User: Here are a nanobody and its target, a UPF0033 domain-containing protein from Magnetococcus.

Target: MTTQFALDHITPDHSVDASNLLCPMPILKAESAMMEVKRGGVLEVRATDRGITKDLPAWSDVNGHQFLGFKEEGNLFIGLVRKG

Starting nanobody: QVQLVESGGGLVQAGGSLRLSCAASGITSSIAFMGWYRQAPGKERELVAGIFKPGGFRYYADSVKGRFTISRDNAKNTVYLQMNSLKPEDTAVYYCAAVLRSPNLDWYWGQGTQVTVSS

This is the structural model for those sequences.
């Protein structure tokens, strides 16, 4: 898992806002946005539901993506995933 | 017209098992998510388990992990919920839900099937 400092240096190719949404919406929005990301590109997922901290890494693994880590800003979880 | 048809509900004693089925028809685009919600009297509808179509990621609510198993038959656009070790608190109307892959993320719901677990 990439450290917070290393995550701050990653510029995502796409970002999806799933704040104030509950499961399954953050993952559904991530799936839709990932269709626009090229292989090797980085998707940022912004969510407020703490469930994303378990769901996004698991979803990434099942789909062959590389979960890079989470940044936290207040109540916001910012997950970064590299498309596999 | 998209339709979701549930079956398999009923009355069962605590510790027993039930298997719910949900068949989707009238599908006009690929399915992004299929799952089961439940609603007990006086409570909000809650997501119990679901399958995300690409890759098959499966979600379970903490209250059912280890007891419920969701599975799918992609050839029939059907999902199943195997419910084992049932408890009285599992009593609820269970609703099948599907989300089609579209820019609007269109939601569809079944009519619901009653599950009653007696002590």
């Amino acid at each position: 898992m990439t450290t917070q400092f290393a995550l701050d240096h990653i510029t995502p190719d796409h970002s999806v806002d799933a704040s104030n949404l509950l499961c399954p919406m953050p993952i559904l929005k991530a799936e839709s946005a990932m269709m626009e990301v090229k292989r090797g590109g980085v998707l940022e997922v912004r969510a407020t539901d703490r469930g994303i901290t378990k769901d996004l890494p698991a979803w990434s693994d099942v789909n062959g993506h590389q979960f890079l880590g989470f940044k936290e800003e207040g109540n916001l979880f910012i997950g970064l995933v590299r498309k596999g | 017209q998209v339709q979701l048809v549930e079956s398999g509900g009923g009355l069962v004693q605590a510790g027993g098992s039930l298997r719910l089925s949900c068949a989707a028809s009238g599908i006009t685009s690929s399915i992004a998510f299929m799952g089961w919600y439940r609603q007990a009297p006086g409570k909000e509808r809650e997501l119990v388990a679901g399958i995300f179509k690409p890759g098959g990621f499966r979600y379970y609510a903490d209250s059912v992990k280890g007891r419920f198993t969701i599975s799918r038959d992609n050839a029939k656009n059907t999902v199943y919920l195997q419910m084992n070790s049932l408890k009285p608190e599992d009593t609820a109307v269970y609703y099948c839900a599907a989300v089609l892959r579209s820019p609007n993320l269109d939601w569809y719901w079944g009519q619901g099937t009653q599950v009653t677990v007696s002590s």

How does it sit?

Advisor: The structures and binding outcomes here are computed predictions, not measurements. Numbering is sequential along each chain, not an antibody scheme, and residues are the nanobody's unless marked as the target's.

The nanobody covers a largely helical surface. Phe33 in CDR1, Phe52 in CDR2, and Val99 and Trp107 in CDR3 gather around target Pro24, Met25, Ile27 and Leu28. Framework Leu47 and CDR2's Tyr59 meet target Cys23. Phe57 lies against target Asp55, Ala58 and Trp59, while Arg101 forms a salt bridge with target Glu31.

User: Each step builds on the best design so far. What do Gly56→Trp and Phe57→Arg do?

Advisor: In CDR2, Gly56 grazes target Val62, and Phe57 covers target Asp55, Ala58 and Trp59. The pair is predicted to impair binding severely, leaving no reliable pose. Added bulk or charge may not suit this partly hydrophobic patch.

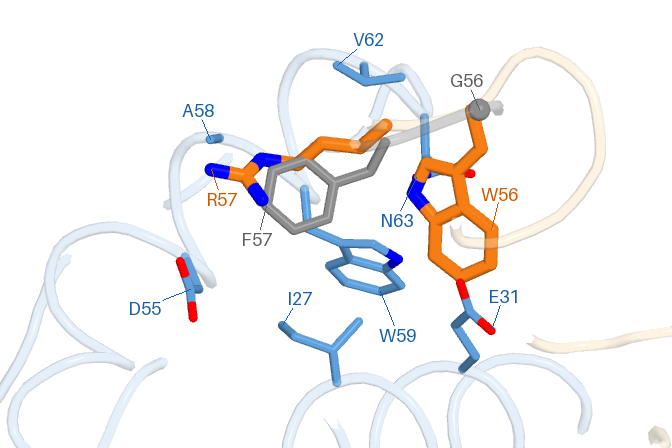
Gly56→Trp and Phe57→Arg overlaid on the earlier pose near target Ala58, Trp59 and Val62, with old side chains gray, new ones orange and target residues blue. Dashes in these pictures mark polar contacts in a single prediction; the discussion ignores those that don't recur across predictions.

User: And Phe33→Tyr, Gly55→Leu, Arg101→Phe and Leu105→Ser?

Advisor: Phe33 contacts target Pro24 and Leu28, and Arg101 pairs with target Glu31. Gly55 skims target Val62 and Asn63; Leu105 skims target Met25, Leu28 and Ser32. This set is predicted to destabilize the complex greatly. Its placement is uncertain, though losing the salt bridge could contribute.

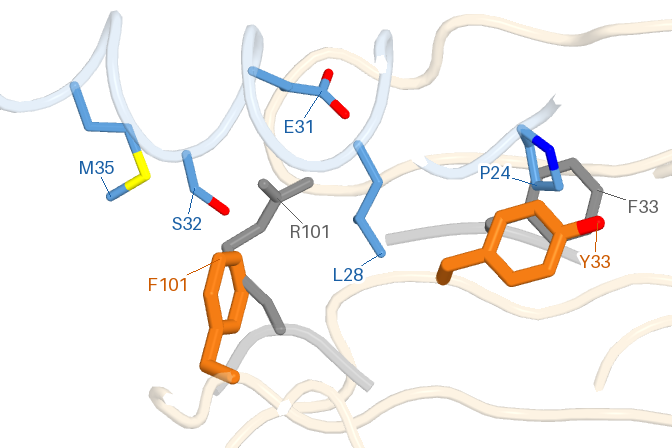
Phe33→Tyr and Arg101→Phe beside target Pro24, Leu28 and Glu31.

User: Phe33→Ala with Pro54→Ser?

Advisor: Phe33 rests on target Pro24 and Leu28, while Pro54 brushes target Glu31 and Asn63. These are predicted to impair binding sharply. No dependable pose emerges; alanine probably leaves hydrophobic surface uncovered.

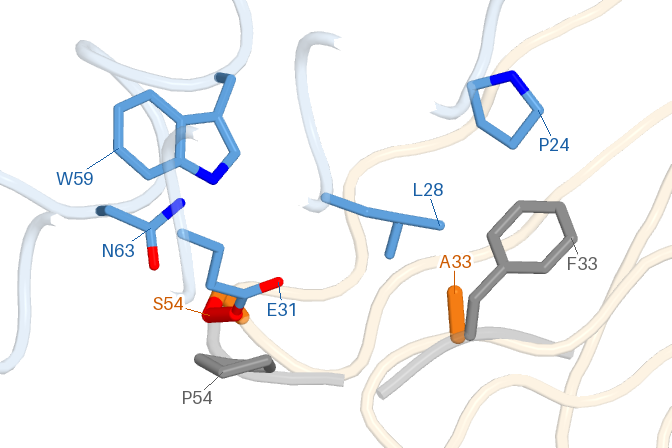
Phe33→Ala and Pro54→Ser near target Pro24, Leu28 and Asn63.

User: What about Phe33→Tyr, Phe52→Met, Gly55→Leu and Phe57→Tyr?

Advisor: Phe52 spans target Pro24, Ile27, Leu28 and Glu31, with Phe33, Gly55 and Phe57 placed as before. The combination is predicted to destabilize the complex markedly. Tyr57 hydrogen-bonds to target Asp55 but loses target Trp59, and Met52 keeps only target Ile27 and Leu28. New packing by Leu55 and Leu105 apparently cannot compensate.

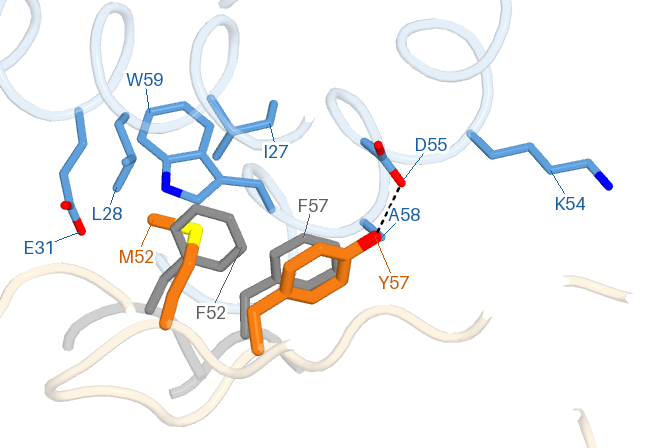
Phe52→Met and Phe57→Tyr near target Ile27, Leu28 and Asp55.

User: Phe52→Trp with Phe57→Tyr?

Advisor: The old rings center on target Ile27 and Ala58, respectively. The swap is predicted to impair binding. Yet Trp52 adds target Cys23 and Tyr57 hydrogen-bonds to target Asp55, so the contacts don't explain it.

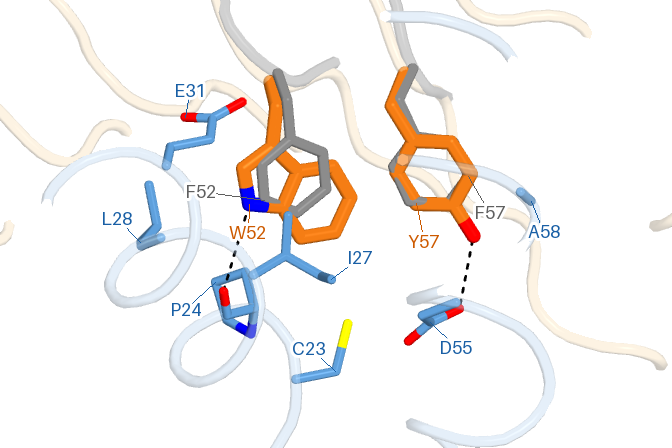
Phe52→Trp and Phe57→Tyr near target Cys23, Ile27 and Asp55.

User: How about Phe33→Ile, Tyr59→Phe, Arg101→Glu and Leu105→Ile?

Advisor: The original residues meet target Pro24 and Leu28, Cys23, Glu31 and, faintly, Met25, in that order. This step is predicted to destabilize the complex heavily. The pose is unresolved, but Glu101 could repel target Glu31.

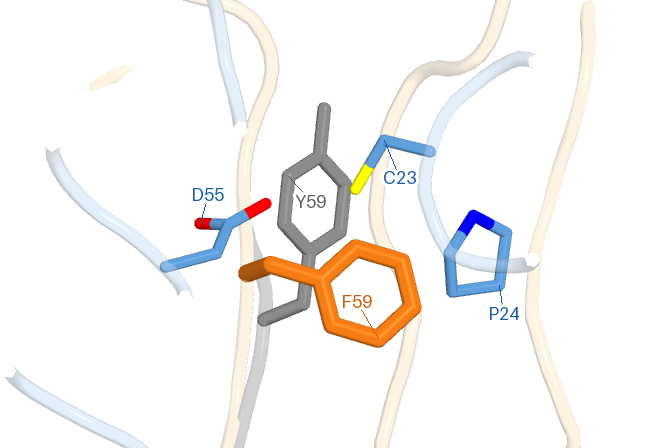
Tyr59→Phe beside target Cys23, Pro24 and Asp55.

User: Pro54→Arg and Arg58→Pro?

Advisor: Pro54 lightly touches target Glu31 and Asn63; Arg58 has no lasting contact. Together they are predicted to impair binding. Arg54 stays peripheral and Leu105 gains target Leu28, but Phe52 loses target Glu31 and Phe57 loses target Trp59. Proline at 58 may distort CDR2.

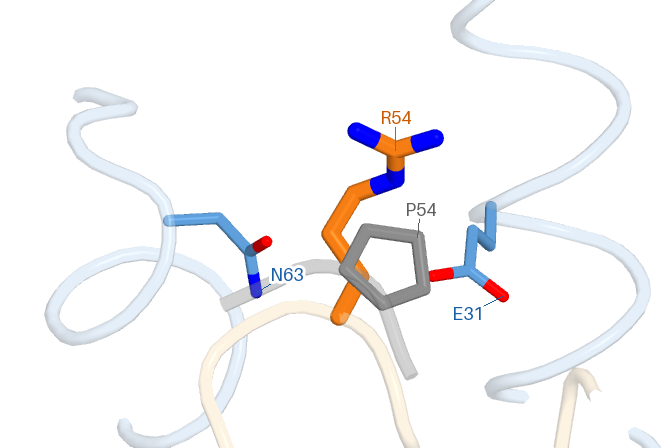
Pro54→Arg near target Glu31 and Asn63.

User: Phe52→Tyr and Phe57→Val?

Advisor: Phe52 lies over target Ile27 and Leu28, Phe57 over target Ala58 and Trp59. These substitutions are predicted to impair binding greatly, with no trustworthy pose. A buried hydroxyl or valine's short reach could be responsible.

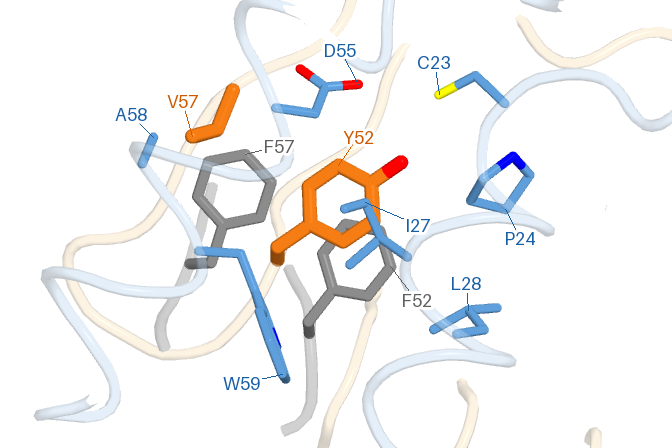
Phe52→Tyr and Phe57→Val near target Ile27, Leu28 and Trp59.

User: Consider Ala32→Val, Phe33→Tyr, Tyr59→Arg and Arg101→Leu.

Advisor: Ala32 grazes target Leu28 and Glu31; the others contact target Pro24 and Leu28, Cys23, and Glu31, respectively. The set is predicted to destabilize the complex substantially. Arg59 gains a salt bridge to target Asp55, while Leu101 trades one for packing against target Glu31 and Met35. That exchange may be unfavorable, as may Tyr33's hydroxyl.

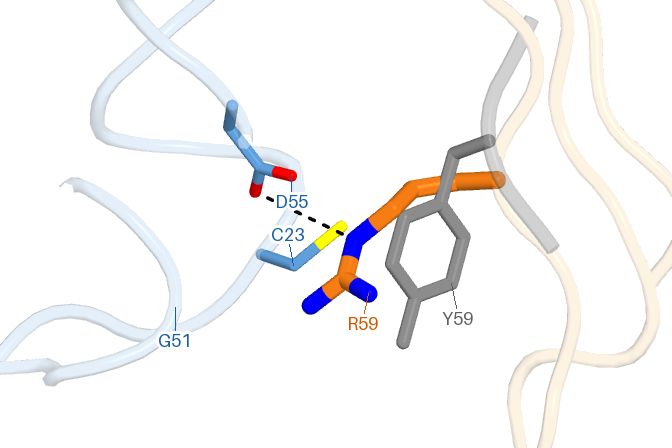
Tyr59→Arg beside target Cys23 and Asp55.

User: Pro54→Asn with Phe57→Arg?

Advisor: Pro54 sits loosely by target Asn63, and Phe57 covers target Ala58 and Trp59. This pair is predicted to impair binding severely. Neither Arg57 variant yields a credible pose, suggesting that charge suits this spot poorly.

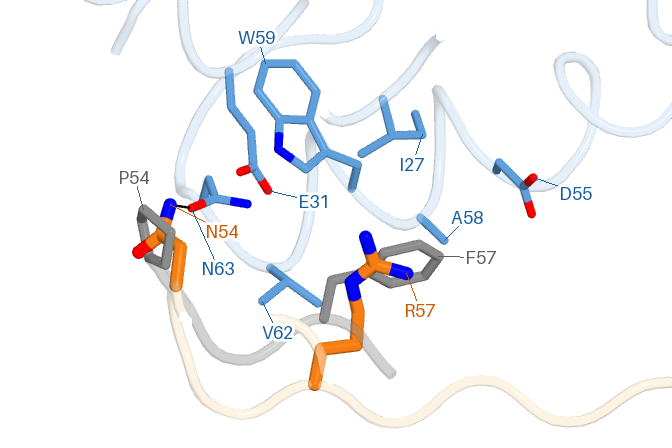
Pro54→Asn and Phe57→Arg near target Ala58, Trp59 and Asn63.

User: Gly55→Leu and Gly56→Leu?

Advisor: Both glycines skim target Val62. Replacing them is predicted to destabilize the complex greatly. Leu55 settles against target Val62 and Asn63, while Leu56 finds no stable partner. The turn may need glycine's backbone freedom.

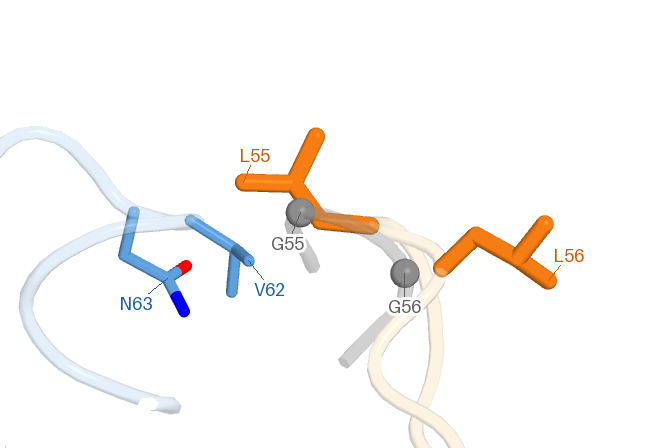
Gly55→Leu and Gly56→Leu near target Val62 and Asn63.

User: What of Phe52→Leu, Pro54→Ala, Tyr59→Asn and Val99→Thr?

Advisor: Phe52 and Val99 share target Leu28, Tyr59 meets target Cys23, and Pro54 brushes target Asn63. The changes are predicted to impair binding heavily. Docking is uncertain; smaller or more polar side chains plausibly weaken hydrophobic packing.

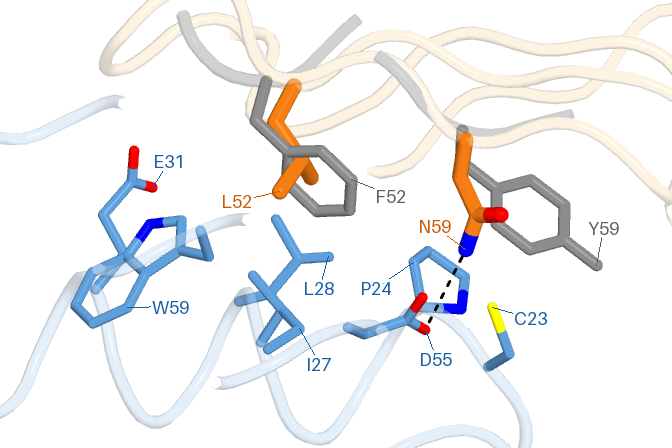
Phe52→Leu and Tyr59→Asn near target Cys23, Ile27 and Leu28.

User: Phe52→Leu, Gly56→Leu, Val99→Leu and Leu105→Ile?

Advisor: Phe52, Val99 and, marginally, Leu105 touch target Leu28; Gly56 grazes target Val62. These are predicted to destabilize the complex sharply. No firm pose appears, perhaps because the ring and glycine are both lost.

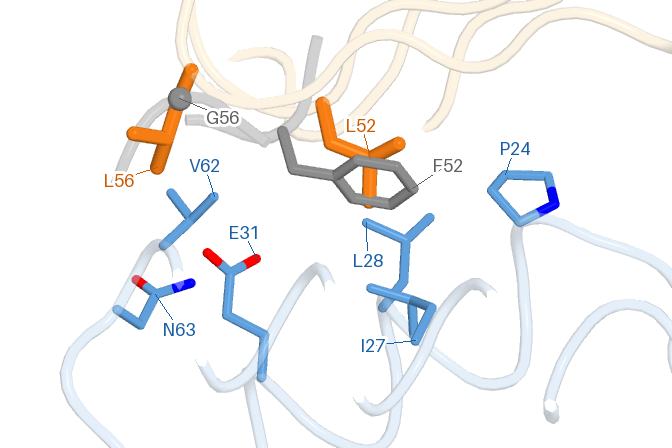
Phe52→Leu and Gly56→Leu near target Ile27, Leu28 and Val62.

User: Pro54→Arg with Phe57→Tyr?

Advisor: Pro54 brushes target Glu31 and Asn63; Phe57 contacts target Asp55, Ala58 and Trp59. The pair is predicted to improve binding and is carried forward. Tyr57 keeps those partners, hydrogen-bonds to target Asp55 and reaches target Val62. Arg54 stays peripheral, Leu105 gains target Leu28, and Phe52 loses target Glu31. Broader packing may help, though each substitution also appeared in a losing combination.

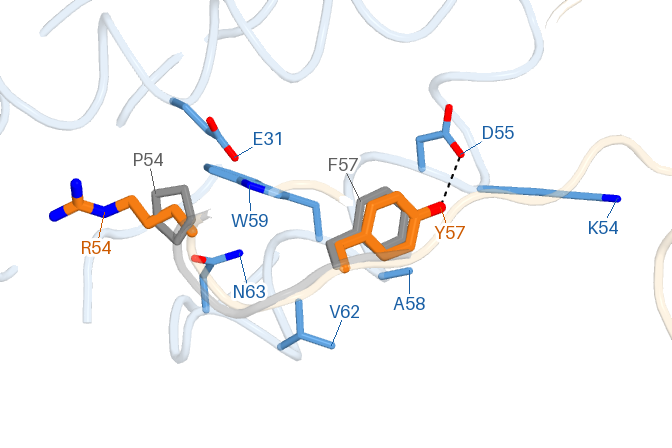
Pro54→Arg and Phe57→Tyr near target Glu31, Asp55 and Val62.

User: Ala32→Gly and Tyr59→Leu?

Advisor: Ala32 skims target Leu28 and Glu31, and Tyr59 rests on target Cys23. Compared with the best design so far, this is predicted to impair binding. The contacts persist, leaving the cause unclear.

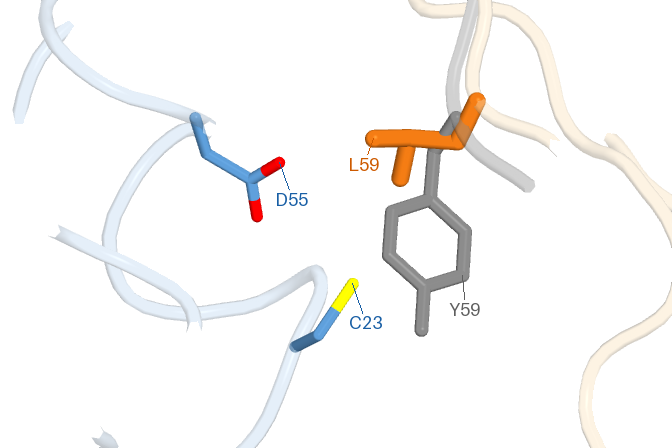
Tyr59→Leu beside target Cys23 and Asp55.

User: Tyr59→Val, Val99→Ile, Ser102→Thr and Leu105→Phe?

Advisor: Tyr59 meets target Cys23, Val99 target Leu28, and Leu105 target Met25 and Leu28; Ser102 has no regular partner. The set is predicted to stabilize the complex, and all four are kept. Val59 holds its contact, Ile99 adds target Pro24, Phe105 adds target Lys29, and Arg54 now leans on target Glu31. Fuller hydrophobic coverage is a plausible reason.

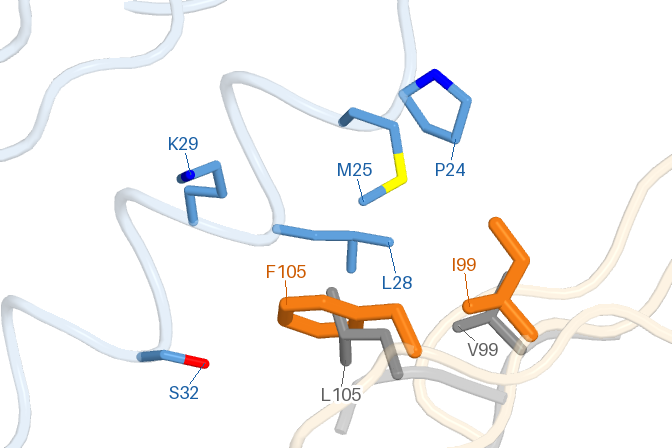
Val99→Ile and Leu105→Phe near target Pro24, Met25, Leu28 and Lys29.

User: Thr28→Ile and Tyr57→Leu?

Advisor: Thr28 in CDR1 makes no sustained contact. Tyr57 hydrogen-bonds to target Asp55 and touches target Ala58, Trp59 and Val62. The pair is predicted to improve binding, giving a new best design so far. Leu57 keeps only target Ala58 and Trp59, Ile28 remains unengaged, and Trp107 loses target Pro24. The contacts don't explain the gain, but the hydrogen bond appears dispensable.

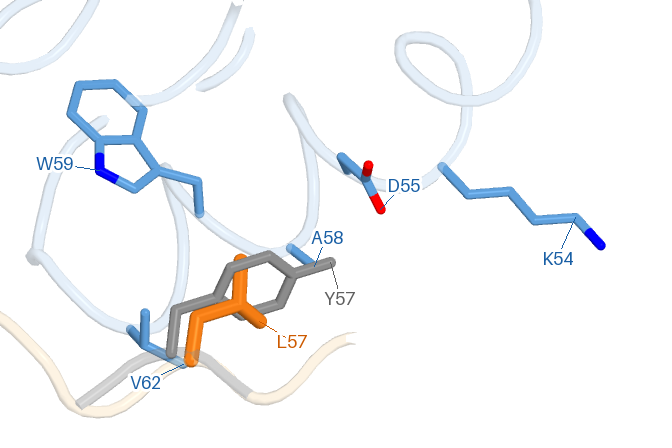
Tyr57→Leu near target Asp55, Ala58 and Trp59.

User: Ala32→Ser, Phe52→Gly, Leu57→Trp and Phe105→Gly?

Advisor: Both phenylalanines press on target Leu28, which Ala32 grazes, and Leu57 covers target Ala58 and Trp59. This step is predicted to destabilize the complex greatly, with no convincing pose. Removing two rings probably hollows out the interface.

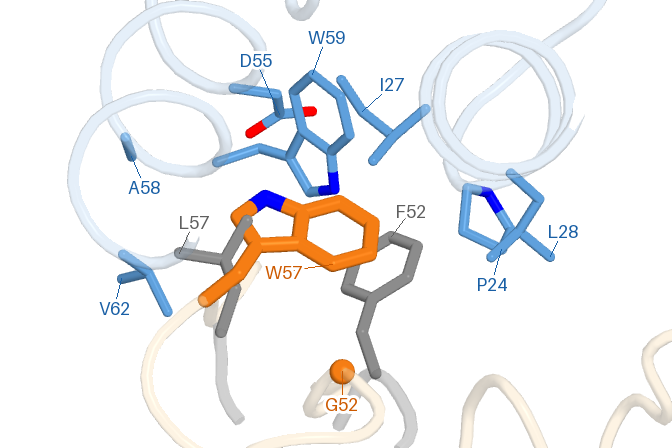
Phe52→Gly and Leu57→Trp near target Ile27, Leu28 and Trp59.

User: Ala32→Glu and Gly55→Ser?

Advisor: Ala32 lies by target Leu28 and Glu31, Gly55 by target Val62 and Asn63. These are predicted to impair binding severely. Ser55 makes only glancing contacts, and Glu32 approaches target Glu31. Repulsion may outweigh new salt bridges from Arg54 to target Glu31 and Asp62 to target Lys54.

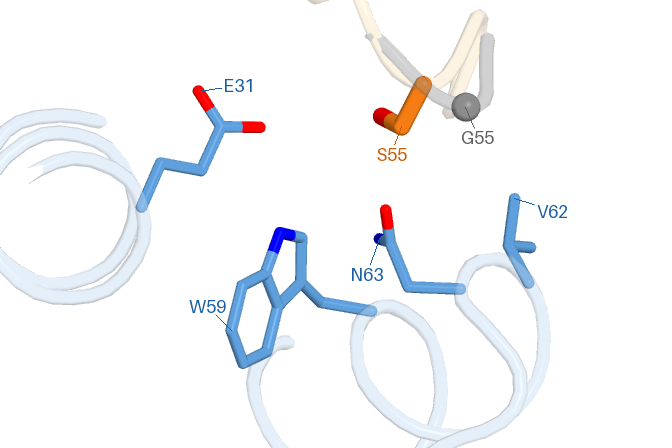
Gly55→Ser near target Glu31, Trp59, Val62 and Asn63.

User: Which design is best overall, and what does this target want?

Advisor: The best carries Thr28→Ile, Pro54→Arg, Phe57→Leu, Tyr59→Val, Val99→Ile, Ser102→Thr and Leu105→Phe. It is predicted to improve binding greatly over the start, with a confidently modelled interface, although framework Lys65 sits near the like-charged target Lys54.

Final nanobody: QVQLVESGGGLVQAGGSLRLSCAASGIISSIAFMGWYRQAPGKERELVAGIFKRGGLRVYADSVKGRFTISRDNAKNTVYLQMNSLKPEDTAVYYCAAILRTPNFDWYWGQGTQVTVSS

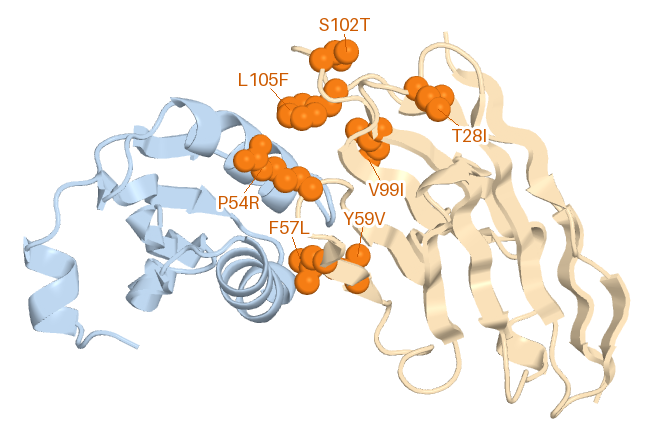
The whole final complex, with the target pale blue, the nanobody pale orange and changed side chains as orange spheres.

Every step combines substitutions, so individual preferences are inferences. The predictions favor hydrophobic coverage of target Pro24, Met25, Ile27 and Leu28 by Phe33, Phe52, Ile99, Phe105 and Trp107. They favor leucine or a phenylalanine-sized ring at 57 against target Ala58 and Trp59, Leu47 and Val59 at target Cys23, and arginines at 54 and 101 rather than acids near target Glu31. They disfavor arginine at 57, glutamate at 32 or 101, and replacing Phe33, Phe52, Gly55 or Gly56.